# Changing a minibinder against a YxeA family protein

The surface that the binder covered was mostly β-strand, with a helix and several loops alongside. It offered exposed backbone, aromatic rings and scattered charges, and belonged to a YxeA family protein from Enterococcus.

Target sequence: MKKIIFTALPFLLASGGIFYWYHDNYGTNDYYTKINQAGTRTYIGEGAGHKVYKYRYKLASFNACGEELDIDFNSRKDHPMKKDAYLIVHVNHKKGVMGWEEIAKSQLPKKAENHLN

Starting binder, a helical design of 88 residues: DKTLKEIKRYLEEIKFIIKFLGYTYGGQEALDLIEKIIKIIDKSGDKELKKIFYLLDEIYDLFDDEEGYEETEKLLLEAIKEARRLLQ

The two are predicted to dock like this:
């Protein structure tokens, strides 16, 4: 029993370290926002004679408790995102917006909805 | 080649993110990494990077289609293969 504990402990510590690193670098918390701006058409770069543009959005977002977070992300296409769309936004504290999905207004937490009218 | 190694590293990270996080939890970070590669290609002016640019531009177009994962993975693997070829 003692021998098993001493052998297993380094693996548990290494596994815990890897899990913490993964969560710290890729884990997210949920915020809610509304596309209430037109966005700013932003030059990304050029390759092979083709210029790439996206629309940049700087928005207020709110979690289920109503706490505010300012978010900054680019559109996926060279056109504005859908006006007045509501999004759930997955935010990592190091990387910012990791992903998002469009949701219905009815899916907003009440405290977030109160800020997004 | 430091530039090509960096591009290859980003491509591999994009593939990792899409595979383990998917589009829901990683799609925007994946697109941000693609933007970083495009900026590197633009700054370098290296015409040898043309194929990688076209593959990334096609991945950009696919992200809103919902289909995406299988074709995106194929395009990413092609881009990684091209980076390896150029590093030889």
């Amino acid at each position: 029993m003692k021998k098993i504990i001493f052998t297993a402990l380094p693996f548990l510590l290494a596994s815990g370290g890897i899990f913490y690193w993964y969560h710290d670098n890729y884990g997210t918390n949920d915020y809610y926002t509304k596309i209430n701006q037109a966005g700013t058409r932003t030059y990304i770069g050029e390759g092979a004679g083709h210029k790439v543009y996206k629309y940049r959005y700087k928005l207020a977002s709110f979690n289920a408790c109503g706490e505010e977070l300012d978010i900054d992300f680019n559109s996926r296409k060279d056109h504005p995102m859908k006006k007045d769309a509501y999004l759930i936004v997955h935010v990592n504290h190091k990387k910012g917006v990791m992903g998002w999905e469009e949701i219905a207004k009815s899916q907003l937490p009440k405290k977030a909805e109160n800020h997004l009218n | 080649d430091k530039t090509l190694k960096e591009i290859k590293r980003y491509l591999e990270e994009i593939k990792f993110i899409i595979k383990f996080l998917g589009y829901t939890y990683g799609g925007q970070e994946a697109l941000d990494l693609i933007e970083k590669i495009i900026k590197i290609i633009d700054k370098s002016g290296d015409k040898e990077l043309k194929k990688i640019f076209y593959l990334l531009d096609e991945i950009y177009d696919l992200f809103d289609d919902e289909e995406g994962y299988e074709e995106t993975e194929k395009l990413l693997l092609e881009a990684i293969k091209e980076a390896r070829r150029l590093l030889q």

Every structure, and every gain or loss in binding, was a computed estimate rather than a measurement. In each trial a script changed the incumbent, the best design so far. All changes were to the binder.

## Trial 1: tyrosine 25 to threonine, glutamate 29 to glutamine

In helix 2, Tyr25 lay against target His90, and Glu29 against target Lys95 and Met98. Versus the incumbent, the variant was predicted to be the weaker binder.

Thr25 traded the His90 contact for a backbone hydrogen bond to target Gly99, while Gln29 kept its partners. Losing either the ring or the negative charge near Lys95 could have mattered.

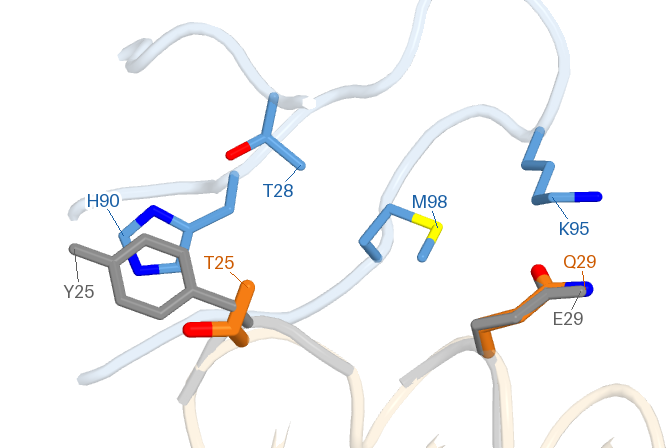
Tyrosine 25 to threonine and glutamate 29 to glutamine near target His90, Lys95 and Met98, with old side chains gray, new ones orange and target residues blue. Here and below, any dashes link polar atoms that lie close in one sampled model; the text follows the consensus of the predictions, so the two can differ.

## Trial 2: tyrosine 25 to lysine, glycine 27 to methionine

Tyr25 touched target His90, and Gly27 made a backbone hydrogen bond with target Met98. If these changes were introduced, binding was predicted to weaken greatly.

Lys25 left His90, and Met27 reached target Arg76, Gly99 and Trp100. Helix 1 rearranged its contacts with target Tyr26, suggesting that the new bulk shifted the binder.

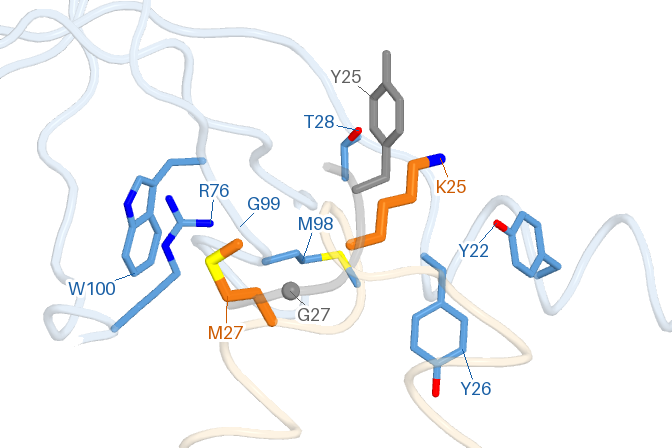
Tyrosine 25 to lysine and glycine 27 to methionine near target Tyr26, Met98 and Trp100.

## Trial 3: phenylalanine 16 to glutamate, glutamate 35 to leucine

Phe16, in helix 1, rested on target Tyr22 and Tyr26. Glu35, in helix 2, touched target Ile44 and hydrogen-bonded to Asn74. With these changes, the binder's modelled hold loosened sharply.

No reliable complex emerged. Putting a charge against aromatic rings and removing a hydrogen-bonding group were both plausible causes.

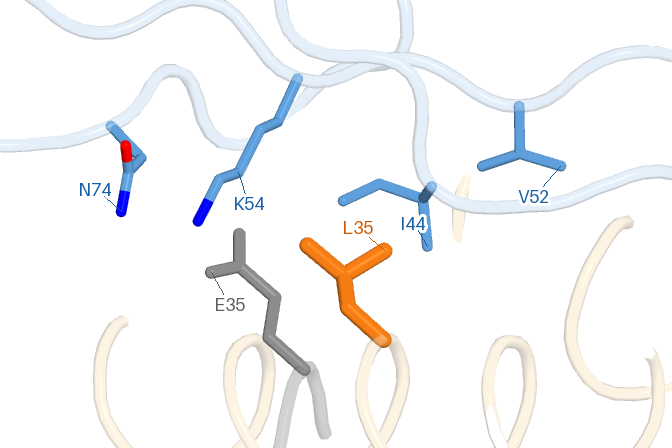
Glutamate 35 to leucine near target Ile44, Lys54 and Asn74.

## Trial 4: tyrosine 25 to lysine, lysine 39 to aspartate

Along helix 2, Tyr25 met target His90 and Lys39 met target Ile44. The predicted effect of the changes was weaker binding.

Lys25 still reached His90, but Asp39 only grazed Ile44, probably because aspartate lacks lysine's long hydrocarbon stem.

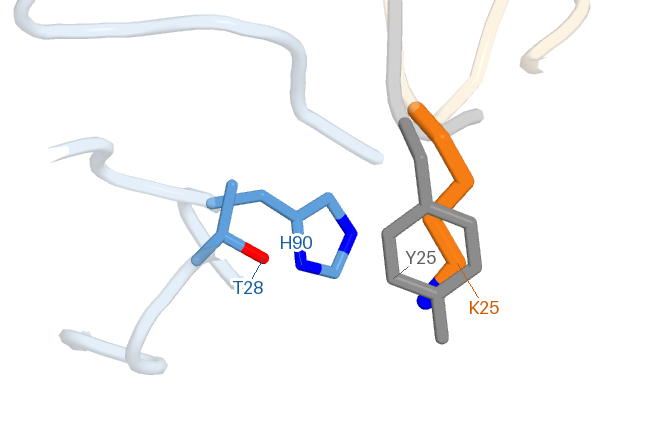
Tyrosine 25 to lysine near target Thr28 and His90.

## Trial 5: tyrosine 25 to lysine, lysine 39 to leucine

Tyr25 and Lys39 again started against target His90 and Ile44. Introducing this pair was expected to lower binding substantially.

Both new residues made only glancing contact, and binder Gln28 lost its hydrogen bond to target Asn74. Only position 39 differed from trial 4, so alongside Lys25, leucine fared worse than aspartate despite the hydrophobic neighbor.

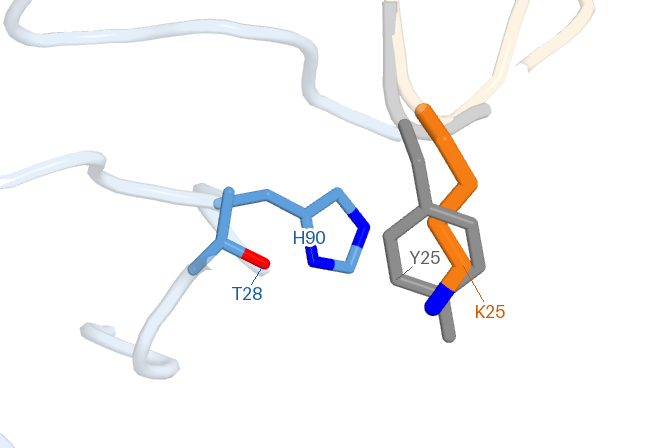
Tyrosine 25 to lysine beside target Thr28 and His90.

## Trial 6: leucine 21 to glutamine, isoleucine 38 to valine

Leu21, in helix 1, leaned on target Tyr26, and Ile38, in helix 2, covered target Gly45 and Val52. The computed verdict was that the variant bound much worse.

Gln21 stayed on Tyr26 and hydrogen-bonded to its backbone. The shorter Val38 touched Ile44 and Gly45 but missed Val52. Both changes may have thinned the hydrophobic packing.

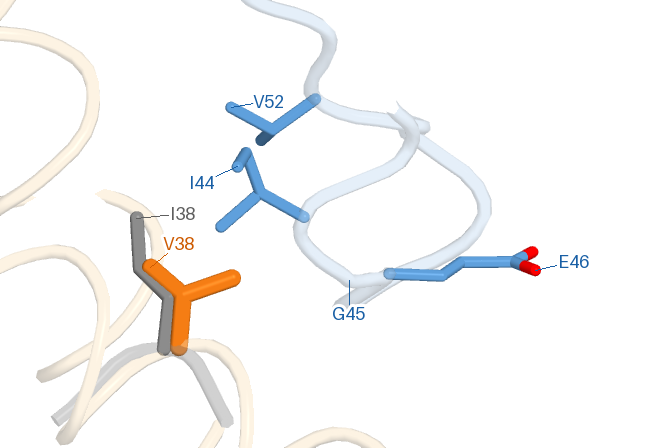
Isoleucine 38 to valine near target Ile44, Gly45 and Val52.

## Trial 7: isoleucine 41 to methionine, aspartate 64 to asparagine

Ile41, in helix 2, brushed target Glu46 and Gly47, while Asp64, in a loop, touched target Arg76. Against the incumbent, this variant was expected to be the weaker binder.

Met41 made no lasting contact, and Asn64 moved to target Lys77. Removing a negative charge beside these basic residues may have been costly.

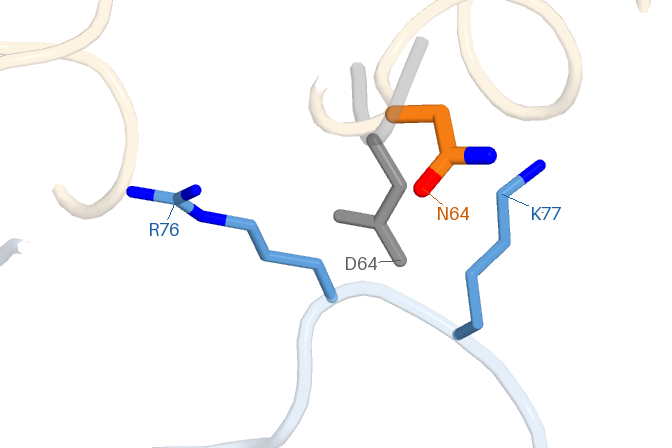
Aspartate 64 to asparagine near target Arg76 and Lys77.

## Trial 8: aspartate 42 to valine, leucine 62 to isoleucine

Asp42, in helix 2, hydrogen-bonded to target Tyr43 and lay against Gly45 and the like-charged Glu46. Loop residue Leu62 had no regular partner. If both were replaced, predicted binding weakened markedly.

Val42 kept only Gly45, and Ile62 skimmed target Lys77. The lost hydrogen bond perhaps outweighed any relief from repulsion.

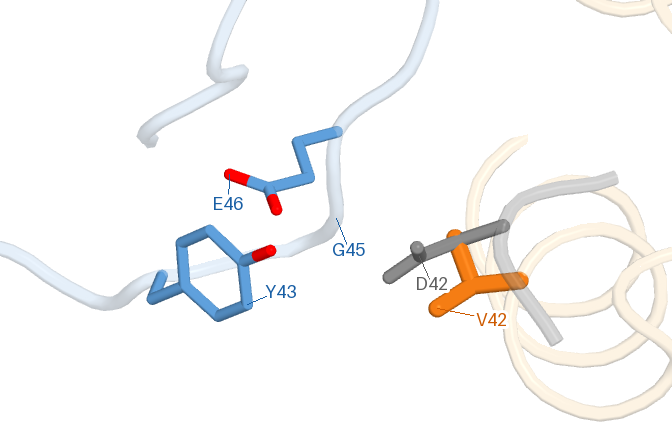
Aspartate 42 to valine near target Tyr43, Gly45 and Glu46.

## Trial 9: leucine 21 to methionine, glutamate 35 to lysine

Leu21 touched target Tyr26, and Glu35 touched target Ile44 and Asn74. With these changes, the predicted hold became far looser.

The binder could not be placed reliably. The charge reversal was a suspect, since position 35 lay within reach of target Lys54, but it was never tested alone.

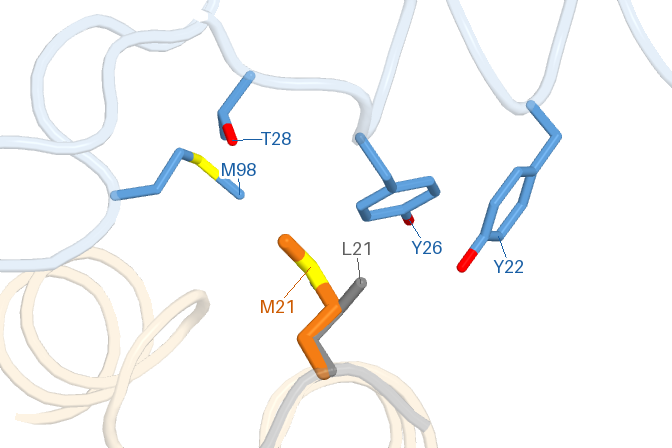
Leucine 21 to methionine near target Tyr22 and Tyr26.

## Trial 10: leucine 21 to lysine, aspartate 42 to leucine

Leu21 rested on target Tyr26, and Asp42 hydrogen-bonded to target Tyr43. The computed effect was much weaker binding.

No dependable model resulted. A hydrophobic contact had become charged and a polar one hydrophobic, and either might have been responsible.

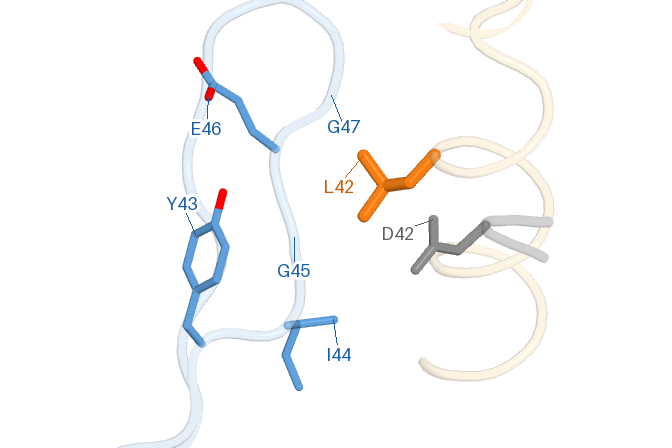
Aspartate 42 to leucine near target Tyr43, Gly45 and Glu46.

## Trial 11: tyrosine 60 to phenylalanine, glutamate 71 to lysine

Tyr60, in helix 3, lay against target Lys54, while Glu71, in helix 4, had no persistent target contact. Introducing these changes was predicted to raise binding, and both entered the incumbent.

Phe60 kept Lys54 and added target Val52, although binder Glu13 lost a hydrogen bond to target Tyr26. A ring without a hydroxyl may have suited this hydrophobic spot. Lys71 stayed off the interface, but an indirect contribution remained possible.

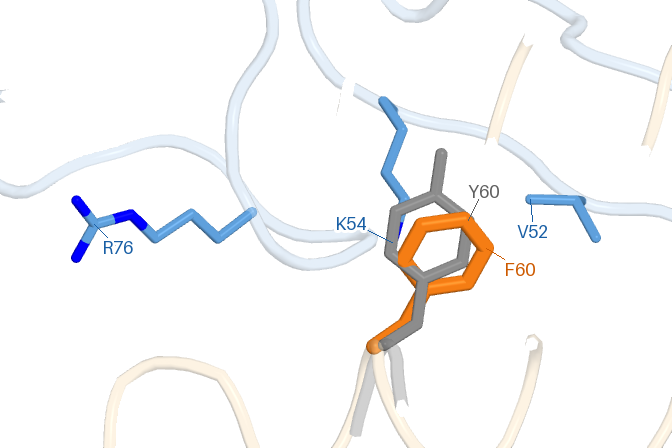
Tyrosine 60 to phenylalanine near target Val52 and Lys54.

## Trial 12: leucine 21 to isoleucine, leucine 55 to lysine

Leu21 contacted target Tyr26, whereas Leu55, in helix 3, had no stable target partner. In the prediction, the variant bound far worse.

Ile21 touched target Tyr22 and Tyr26, but binder Ile17 lost Tyr26. Lys55 found no partner. These small shifts did not explain so large a drop.

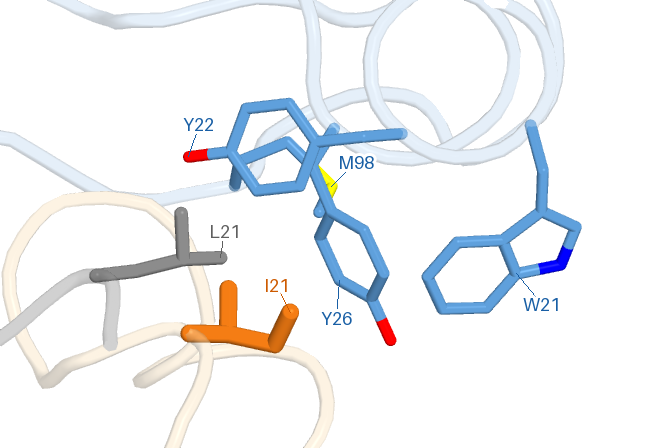
Leucine 21 to isoleucine near target Trp21, Tyr22 and Tyr26.

## Trial 13: tyrosine 25 to phenylalanine, glutamine 28 to methionine

Tyr25 touched target His90. Gln28, in helix 2, nestled against target Phe73, Val97 and Met98, hydrogen-bonding to Trp100 and the Asn74 backbone. Versus the incumbent, the variant was modelled as a much weaker binder.

Phe25 retained His90. Met28 kept a backbone bond with Met98 but lost the bonds to Asn74 and Trp100, making the missing amide the likelier cause.

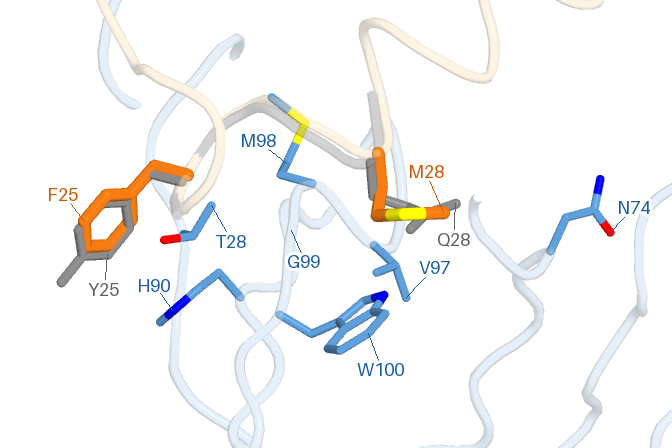
Tyrosine 25 to phenylalanine and glutamine 28 to methionine near target Asn74, His90 and Trp100.

## Trial 14: leucine 21 to isoleucine, glycine 27 to methionine

Leu21 lay on target Tyr26, and Gly27 paired with the backbone of target Met98. If both changes were made, binding was expected to weaken.

Ile21 again added target Tyr22, and Met27 pressed on target Gly99 and Trp100. Binder Phe16 and Ile17 lost Tyr26, and Gln28 lost its bond to Trp100. The new side chains apparently displaced existing contacts.

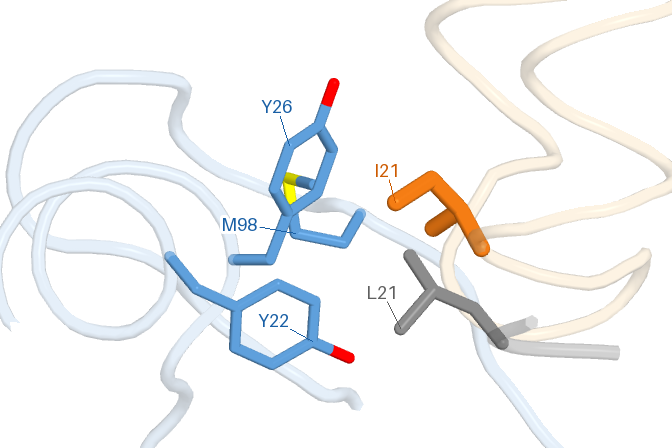
Leucine 21 to isoleucine near target Tyr22, Tyr26 and Met98.

## Trial 15: leucine 31 to tyrosine, lysine 50 to aspartate

Leu31, in helix 2, touched target Arg76, and Lys50, in helix 3, touched target Ala48. With these changes, the modelled hold tightened, and both were carried forward.

The new residues kept those partners, while the backbones of binder Phe60 and Leu62 gained hydrogen bonds to target Lys77. Tyrosine's ring may have suited arginine's flat, charged group, though Asp50 could also have helped.

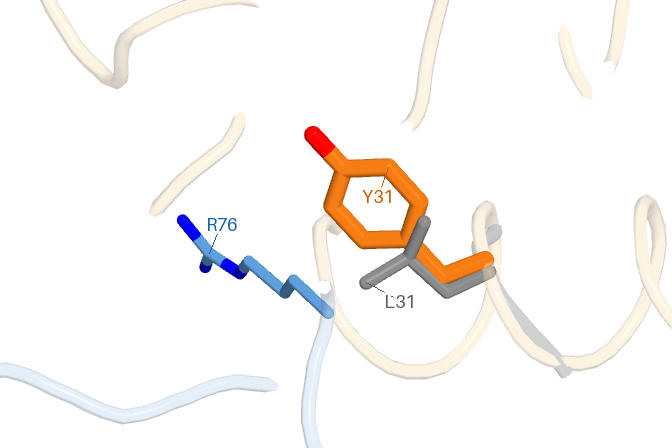
Leucine 31 to tyrosine beside target Arg76.

## Trial 16: glutamine 28 to leucine, aspartate 42 to lysine

Gln28 hydrogen-bonded to target Asn74 and Trp100, and Asp42 to target Tyr43. The predicted effect of replacing them was far weaker binding.

No trustworthy complex was obtained. Although lysine might have complemented target Glu46, losing the original hydrogen-bonding groups probably mattered more.

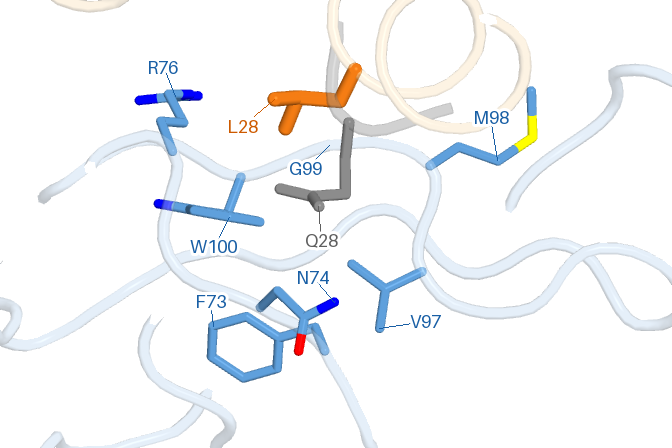
Glutamine 28 to leucine near target Phe73, Asn74 and Trp100.

## The final design

The best design came from trial 15 and carried leucine 31 to tyrosine, lysine 50 to aspartate, tyrosine 60 to phenylalanine and glutamate 71 to lysine. Its interface was modelled with confidence, and it was predicted to bind better than the start.

Final sequence: DKTLKEIKRYLEEIKFIIKFLGYTYGGQEAYDLIEKIIKIIDKSGDKELDKIFYLLDEIFDLFDDEEGYEKTEKLLLEAIKEARRLLQ

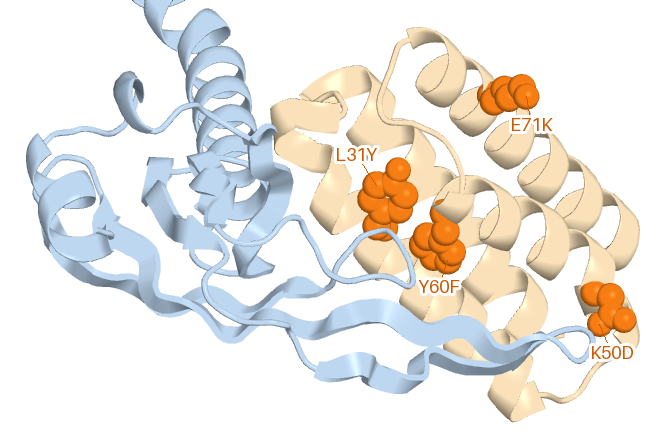
The final complex, with the target pale blue, the binder pale orange and side chains differing from the start as orange spheres.

## What this target wanted from a binder

Because changes came in pairs, preferences at single positions remained inferences. The predictions favored a polar framework along binder helix 2: Gly27 and Gln28 against the backbone of target Met98, the Gln28 amide bonded to target Asn74 and Trp100, Glu35 at target Asn74, and Asp42 at target Tyr43.

Around it they favored hydrophobic and aromatic packing: Phe16, Ile17 and Leu21 on target Tyr26, Tyr25 on target His90, and Ile38 and Phe60 near target Val52, with the long Lys39 over target Ile44. Target Arg76 was well served by the ring of binder Tyr31 and a salt bridge from Asp64.

The predictions argued against hydrophobic replacements at binder positions 28, 35 and 42, charge reversal at 35 or 42, and bulk at 27. Every variant that replaced Leu21 or Tyr25 was also predicted to bind worse, even when it gained new contacts.